Client: The target is UPF0102 protein LY60_00776, from Bacillota.

Target sequence: MDHKNKGYEYEKIAEKYLMENNFIVKHKNFLCRLGEIDIIAEKDGVTHFIEVKGRINTKNGYPREAVTPYKQRRIISAAKYYLMQIGRDDIFCQFDVVEIIKEENSINIVENAFWLSS

Starting antibody Fv, with heavy (HC) and light (LC) chains each numbered sequentially: VH: EVQLLESGGGLVQPGGSLRLSCAASGFTFSRDAMSWVRQAPGKGLEWVSTIYVFLDETYDAESVKGRFTISRDNSKNTLYLQMNSLRAEDTAVYYCAKIEFYFDSNYATESLDPWGQGTLVTVSS VL: QSALTQPRSVSGSPGQSVTISCTGTRSDVLRDDYVSWYQQHPGKAPKVIIYDVNKRPSGVPDRFSGSKSGNTASLTISGLQAEDEADYYCSAWADFDLLFGGGTKVTVL

Consultant: Every structure and outcome here is a computed prediction, untested by experiment.

Client: The first variant has HC Phe54 to Ile and HC Phe101 to Met. Both original rings touch target Tyr81 and Met84, and HC Phe54 also reaches target Leu34 and Lys80. By your best estimate, is binding strengthened, weakened or preserved?

Consultant: Weakened, by this prediction. The methionine keeps the old contacts, but the isoleucine sits by target Leu83 and Gly87 through Asp89. That shift may seat the loop less well.

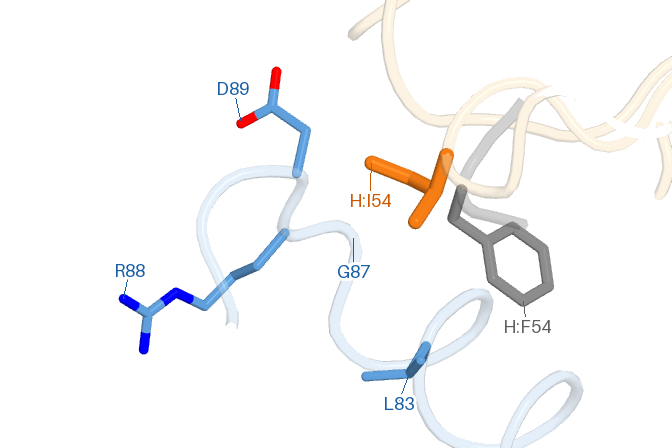
HC Phe54 to Ile near target Leu83 and Gly87, with the old binder overlaid on the new pose, the old side chain gray, the new orange and target residues blue. In every panel, a dashed line is a polar contact in that particular model; the discussion ignores those that don't recur across predictions.

Client: Next come HC Phe101 to Gln, at target Tyr81 and Met84, and LC Tyr34 to Glu, where tyrosine hydrogen bonds to the backbone of target Cys32 and Arg33. My colleague asks whether this binds better or more poorly.

Consultant: Far more poorly, the prediction says, and no reliable binding arrangement emerges. Replacing aromatic rings with flexible polar groups probably costs packing, though either swap could be responsible.

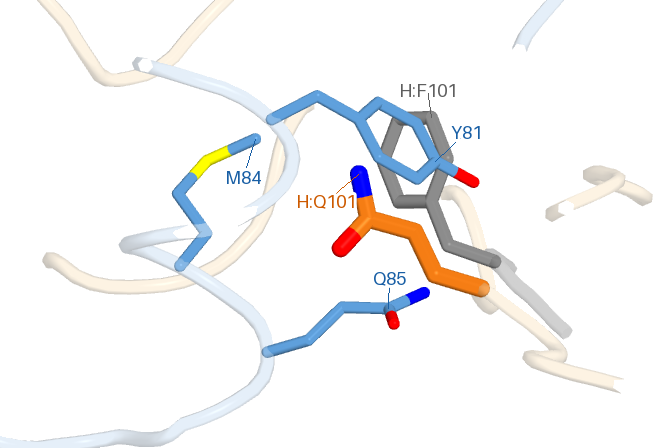
HC Phe101 to Gln, with target Tyr81, Met84 and Gln85.

Client: HC Leu55 rests against target Ser77 and Lys80, and HC Tyr107 against target Leu31. How do HC Leu55 to Gly and HC Tyr107 to Ile alter recognition?

Consultant: Predicted recognition worsens sharply, leaving the binder's placement uncertain. Glycine removes the side chain and may loosen its loop, but there are no dependable contacts to confirm that.

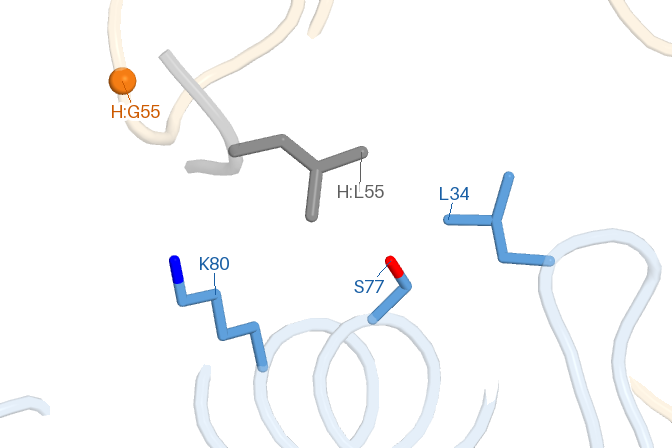
HC Leu55 to Gly, overlaid on the earlier pose, with target Leu34, Ser77 and Lys80.

Client: HC Tyr102 grazes target Tyr81. HC Ala108 touches target Cys32 and Tyr81, and its backbone hydrogen bonds to that of target Leu31. Do HC Tyr102 to Pro and HC Ala108 to Tyr make the binder stickier?

Consultant: No, far less sticky as modelled, with no trustworthy pose. Tyrosine may be too bulky where the backbones meet, or proline may distort the loop.

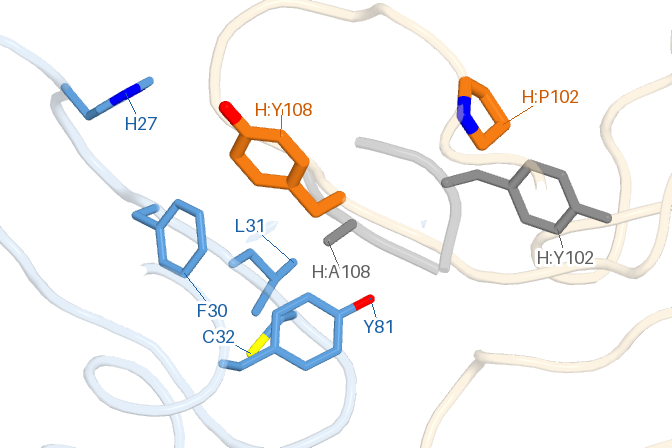
HC Ala108 to Tyr and HC Tyr102 to Pro, with target Leu31, Cys32 and Tyr81.

Client: Take HC Phe54 to Trp, at the patch around target Lys80 and Met84, with HC Phe103 to Val, where the ring meets target Phe30, Tyr82 and Gln85. Is this variant a stronger binder?

Consultant: No, it is predicted to be weaker, so the start remains the best design so far. Tryptophan touches only target Gly87, and valine only target Gln85. Reduced hydrophobic packing is the likely cost.

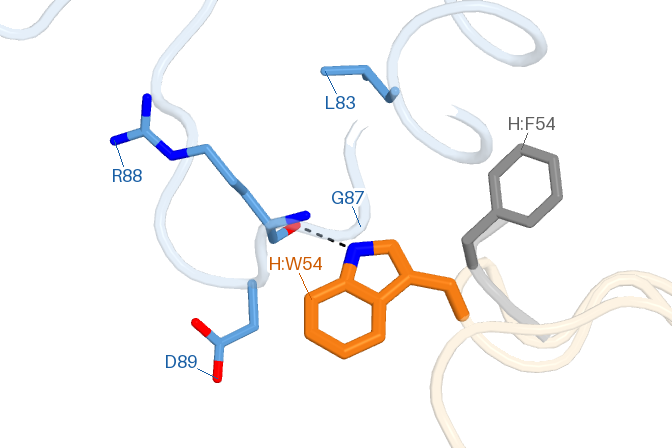
HC Phe54 to Trp near target Leu83 and Gly87, with the old binder overlaid on the new pose.

Client: HC Val53 has no consistent target contact, while HC Glu110 forms a salt bridge with target Arg33. Would you estimate that HC Val53 to Ser and HC Glu110 to Asp strengthen, weaken or preserve binding?

Consultant: Strengthen it, by this prediction, and both swaps carry forward. Aspartate keeps the salt bridge and adds a hydrogen bond to target Tyr81. Serine brushes target Met84, and HC Glu57 gains a salt bridge to target Lys80, although HC Phe54 and HC Leu55 lose some packing. The shorter acid may fit better between its partners, but neither swap can take sole credit.

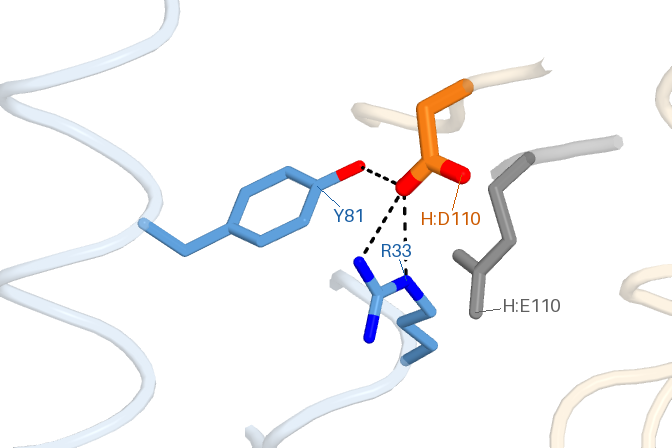
HC Glu110 to Asp, with target Arg33 and Tyr81.

Client: Now HC Phe101 touches target Tyr81, Met84 and Gln85, and LC Tyr34 bonds to the backbone of target Cys32. What should I tell my colleague about HC Phe101 to Tyr with LC Tyr34 to Met?

Consultant: That it is expected to bind more poorly than the best design so far. Both positions keep their packing partners, but methionine lacks the hydroxyl and loses the hydrogen bond, a plausible cause.

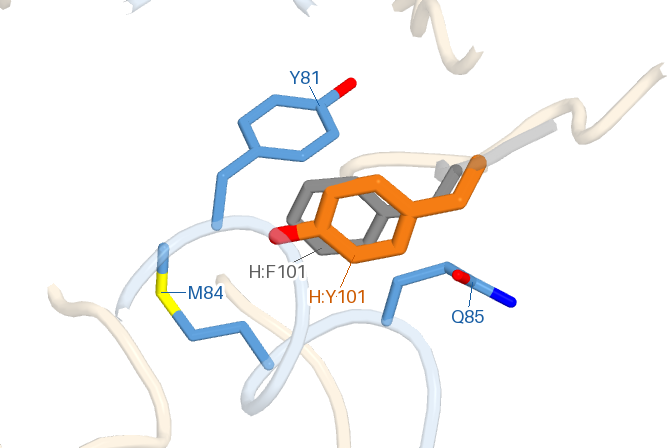
HC Phe101 to Tyr, with target Tyr81, Met84 and Gln85.

Client: HC Asn106 hydrogen bonds to target His27 and the backbone of target Lys28 and Leu31. LC Phe96 leans on target Leu34. How do HC Asn106 to Gln and LC Phe96 to Ser alter recognition?

Consultant: It worsens greatly in the prediction. Of those hydrogen bonds, glutamine keeps only the Leu31 backbone pairing. Serine makes no lasting contact, and neighbouring LC Asp95 lets go of target Arg33 and Arg74. The longer amide and missing ring may each loosen a loop.

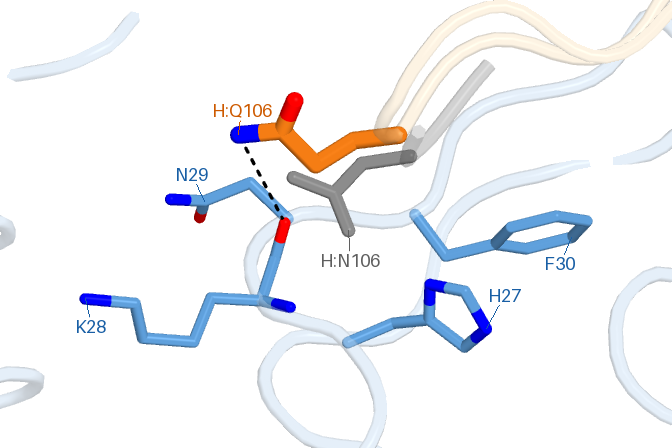
HC Asn106 to Gln, with target His27, Lys28 and Asn29.

Client: HC Phe54 now meets target Lys80, Met84 and Leu116, and HC Tyr107 still covers target Leu31. Do HC Phe54 to Ile and HC Tyr107 to Asn make it stickier?

Consultant: No, it is computed to be less sticky. Isoleucine trades target Leu116 for Leu83 and Asp89, asparagine only skims target Leu31, and HC Ser105 loses its backbone bond to target His27. Those losses may contribute, but the cause is unresolved.

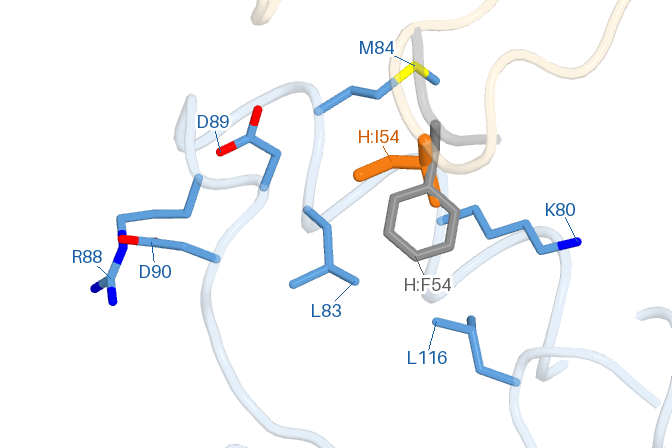
HC Phe54 to Ile, with target Lys80, Leu83, Met84 and Leu116.

Client: HC Tyr52 hydrogen bonds to target Arg33 and touches target Met84, while HC Asp110 links target Arg33 and Tyr81. Is the variant with HC Tyr52 to Gln and HC Asp110 to Glu stronger?

Consultant: No, predicted binding is much weaker. Glutamate keeps both partners, but glutamine loses target Arg33, and light chain bonds to target Cys32 and Arg74 disappear. I infer that the network around Arg33 needs precise geometry as well as charge.

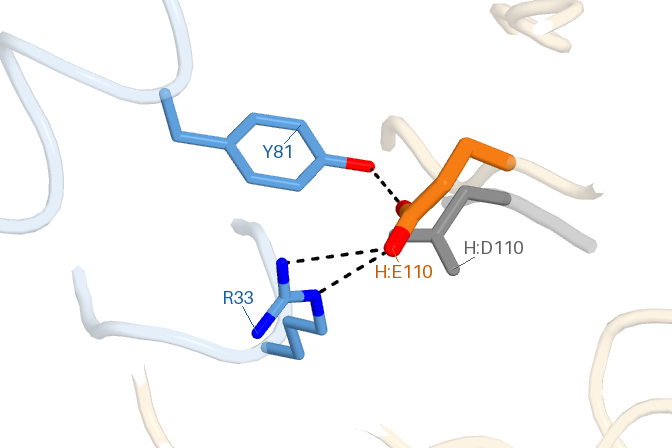
HC Asp110 to Glu, with target Arg33 and Tyr81.

Client: At those same partners of target Arg33, would you estimate that HC Tyr52 to Trp and HC Asp110 to Asn strengthen, weaken or preserve binding?

Consultant: Weaken it severely, by this prediction, with no settled pose. Asparagine cannot form the salt bridge, and tryptophan may crowd the site.

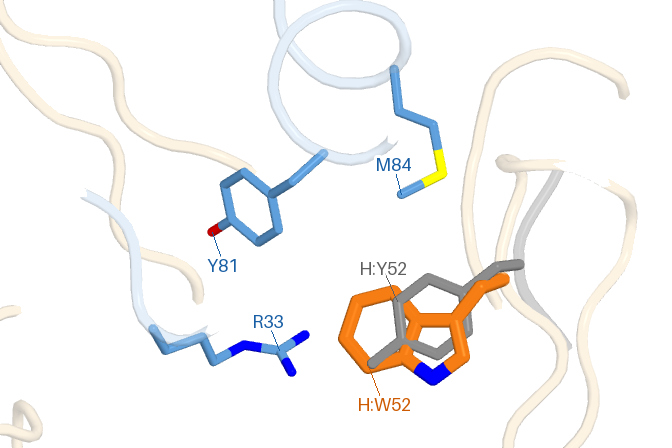
HC Tyr52 to Trp, overlaid on the earlier pose, with target Arg33, Tyr81 and Met84.

Client: HC Arg31 bonds to the backbone of target Gly87, and HC Glu57 pairs with target Lys80. My colleague would value your opinion on HC Arg31 to Asp with HC Glu57 to Thr.

Consultant: Expect far poorer binding, and the placement is too uncertain to read contacts. Aspartate cannot replace arginine as a hydrogen bond donor, and threonine has no charge, so both interactions are probably lost.

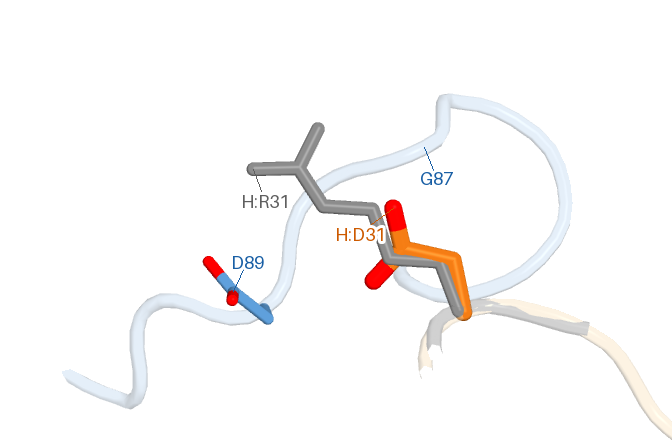
HC Arg31 to Asp, overlaid on the earlier pose, with target Gly87 and Asp89.

Client: HC Ser53 lightly touches target Met84, and LC Tyr34 lies against target Cys32 and Arg33. How do HC Ser53 to Asn and LC Tyr34 to Arg alter recognition?

Consultant: Modelled recognition worsens. Asparagine sits more fully against target Met84, but the new arginine finds no stable partner. Losing the tyrosine's packing and hydrogen bond probably matters, perhaps along with repulsion from target Arg33.

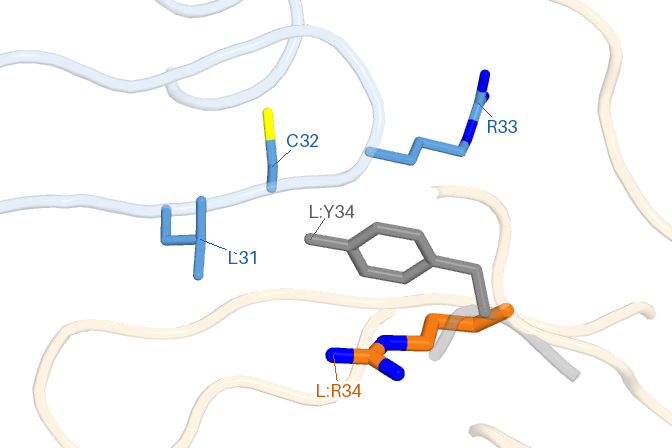
LC Tyr34 to Arg, with target Leu31, Cys32 and Arg33.

Client: HC Tyr107 contacts target Leu31, and LC Trp93 lies against target Arg33. Do HC Tyr107 to Leu and LC Trp93 to Asp make it stickier?

Consultant: No, much less sticky as predicted, without a dependable pose. Arginine often stacks well on a broad aromatic ring, and a small acid may be no substitute, though the other swap could contribute.

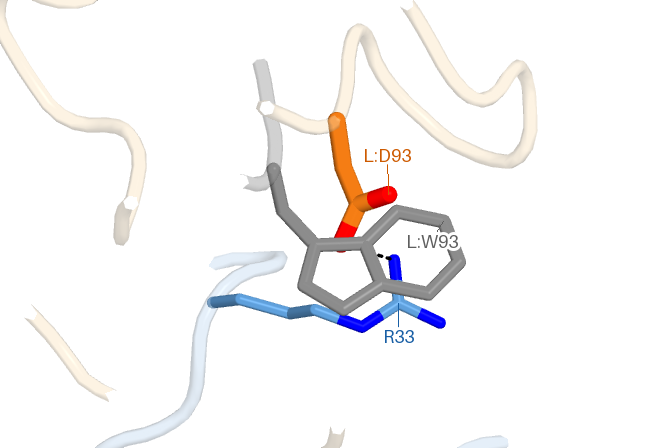
LC Trp93 to Asp, with target Arg33.

Client: Consider HC Tyr107 to Arg and LC Phe96 to Tyr, where the old rings touch target Leu31 and Leu34 respectively. Is this variant a stronger binder?

Consultant: Yes, it is predicted to be stronger and becomes the best design so far. LC Tyr96 keeps target Leu34 and adds a hydrogen bond to target Ser77. HC Arg107 hardly reaches target Leu31, and HC Ser105 loses its bond to target His27, so those contacts appear dispensable here. The added hydroxyl is a plausible reason, but the swaps come together.

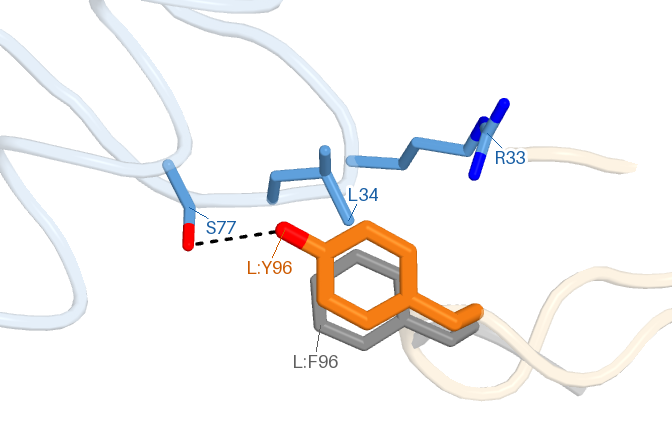
LC Phe96 to Tyr, with target Arg33, Leu34 and Ser77.

Client: HC Phe101 still meets target Tyr81, Met84 and Gln85. LC Asp95 has a backbone bond to target Arg33 and a salt bridge to target Arg74. What is your estimate for HC Phe101 to Met with LC Asp95 to Gly?

Consultant: Predicted binding is roughly preserved, and neither swap is kept. Methionine covers the same patch, glycine loses both bonds, and HC Ala33 gains contact with target Met84. Either those bonds add little or the packing compensates.

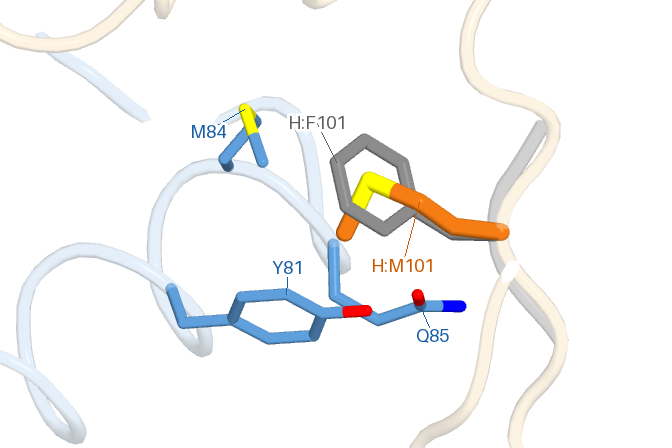
HC Phe101 to Met, with target Tyr81, Met84 and Gln85.

Client: HC Phe54 touches target Lys80 and Leu116, while HC Tyr102 has no regular contact. My colleague wonders whether HC Phe54 to Ile with HC Tyr102 to His binds better or more poorly.

Consultant: Neither: computed binding is comparable, and the best design so far stands. Isoleucine meets target Lys80, Leu83 and Met84, and histidine stays unengaged. The earlier setbacks with this isoleucine may therefore reflect its companion swaps or the surrounding sequence.

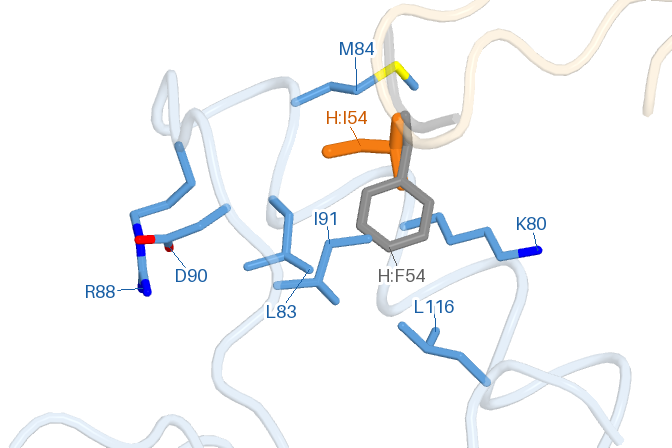
HC Phe54 to Ile, with target Lys80, Leu83, Met84 and Leu116.

Client: Which design is best overall?

Consultant: The one carrying HC Val53 to Ser, HC Tyr107 to Arg, HC Glu110 to Asp and LC Phe96 to Tyr. It is predicted to bind far better than the start, with a confidently modelled interface.

Final sequence: VH: EVQLLESGGGLVQPGGSLRLSCAASGFTFSRDAMSWVRQAPGKGLEWVSTIYSFLDETYDAESVKGRFTISRDNSKNTLYLQMNSLRAEDTAVYYCAKIEFYFDSNRATDSLDPWGQGTLVTVSS VL: QSALTQPRSVSGSPGQSVTISCTGTRSDVLRDDYVSWYQQHPGKAPKVIIYDVNKRPSGVPDRFSGSKSGNTASLTISGLQAEDEADYYCSAWADYDLLFGGGTKVTVL

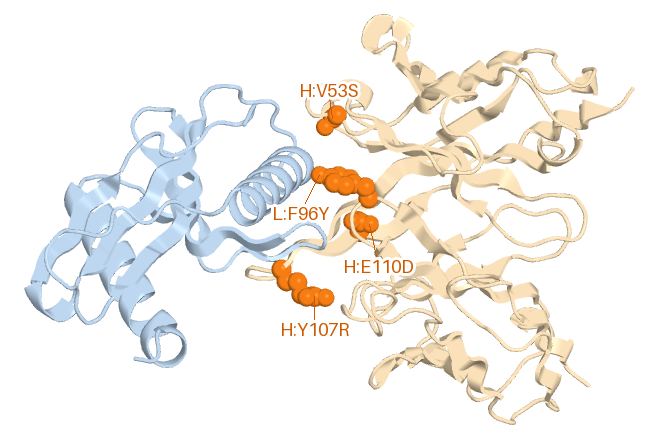
The final complex, with the target pale blue, the binder pale orange and side chains that differ from the start as orange spheres.

Client: What does this target want from a binder?

Consultant: The predictions favor surrounding target Arg33 with a short acid, HC Asp110, and the aromatics HC Tyr52, LC Tyr34 and LC Trp93. Compact HC Asn106 and HC Ala108 pair with the strand backbone at target Leu31. Along the target helix, they favor hydrophobic side chains at HC positions 54, 101 and 103, an acid at HC 57 for target Lys80, and a hydroxyl-bearing ring at LC 96 for target Ser77. HC Arg31 supplies a donor to target Gly87 just beyond.

HC positions 54, 101, 102 and 107 and LC position 95 tolerate some change, depending on context. Since every swap comes paired, individual roles remain inferences, but the predictions argue against stripping rings or charge from around target Arg33, adding bulk where the backbones pair, or removing the charged residues at HC 31 and 57 together.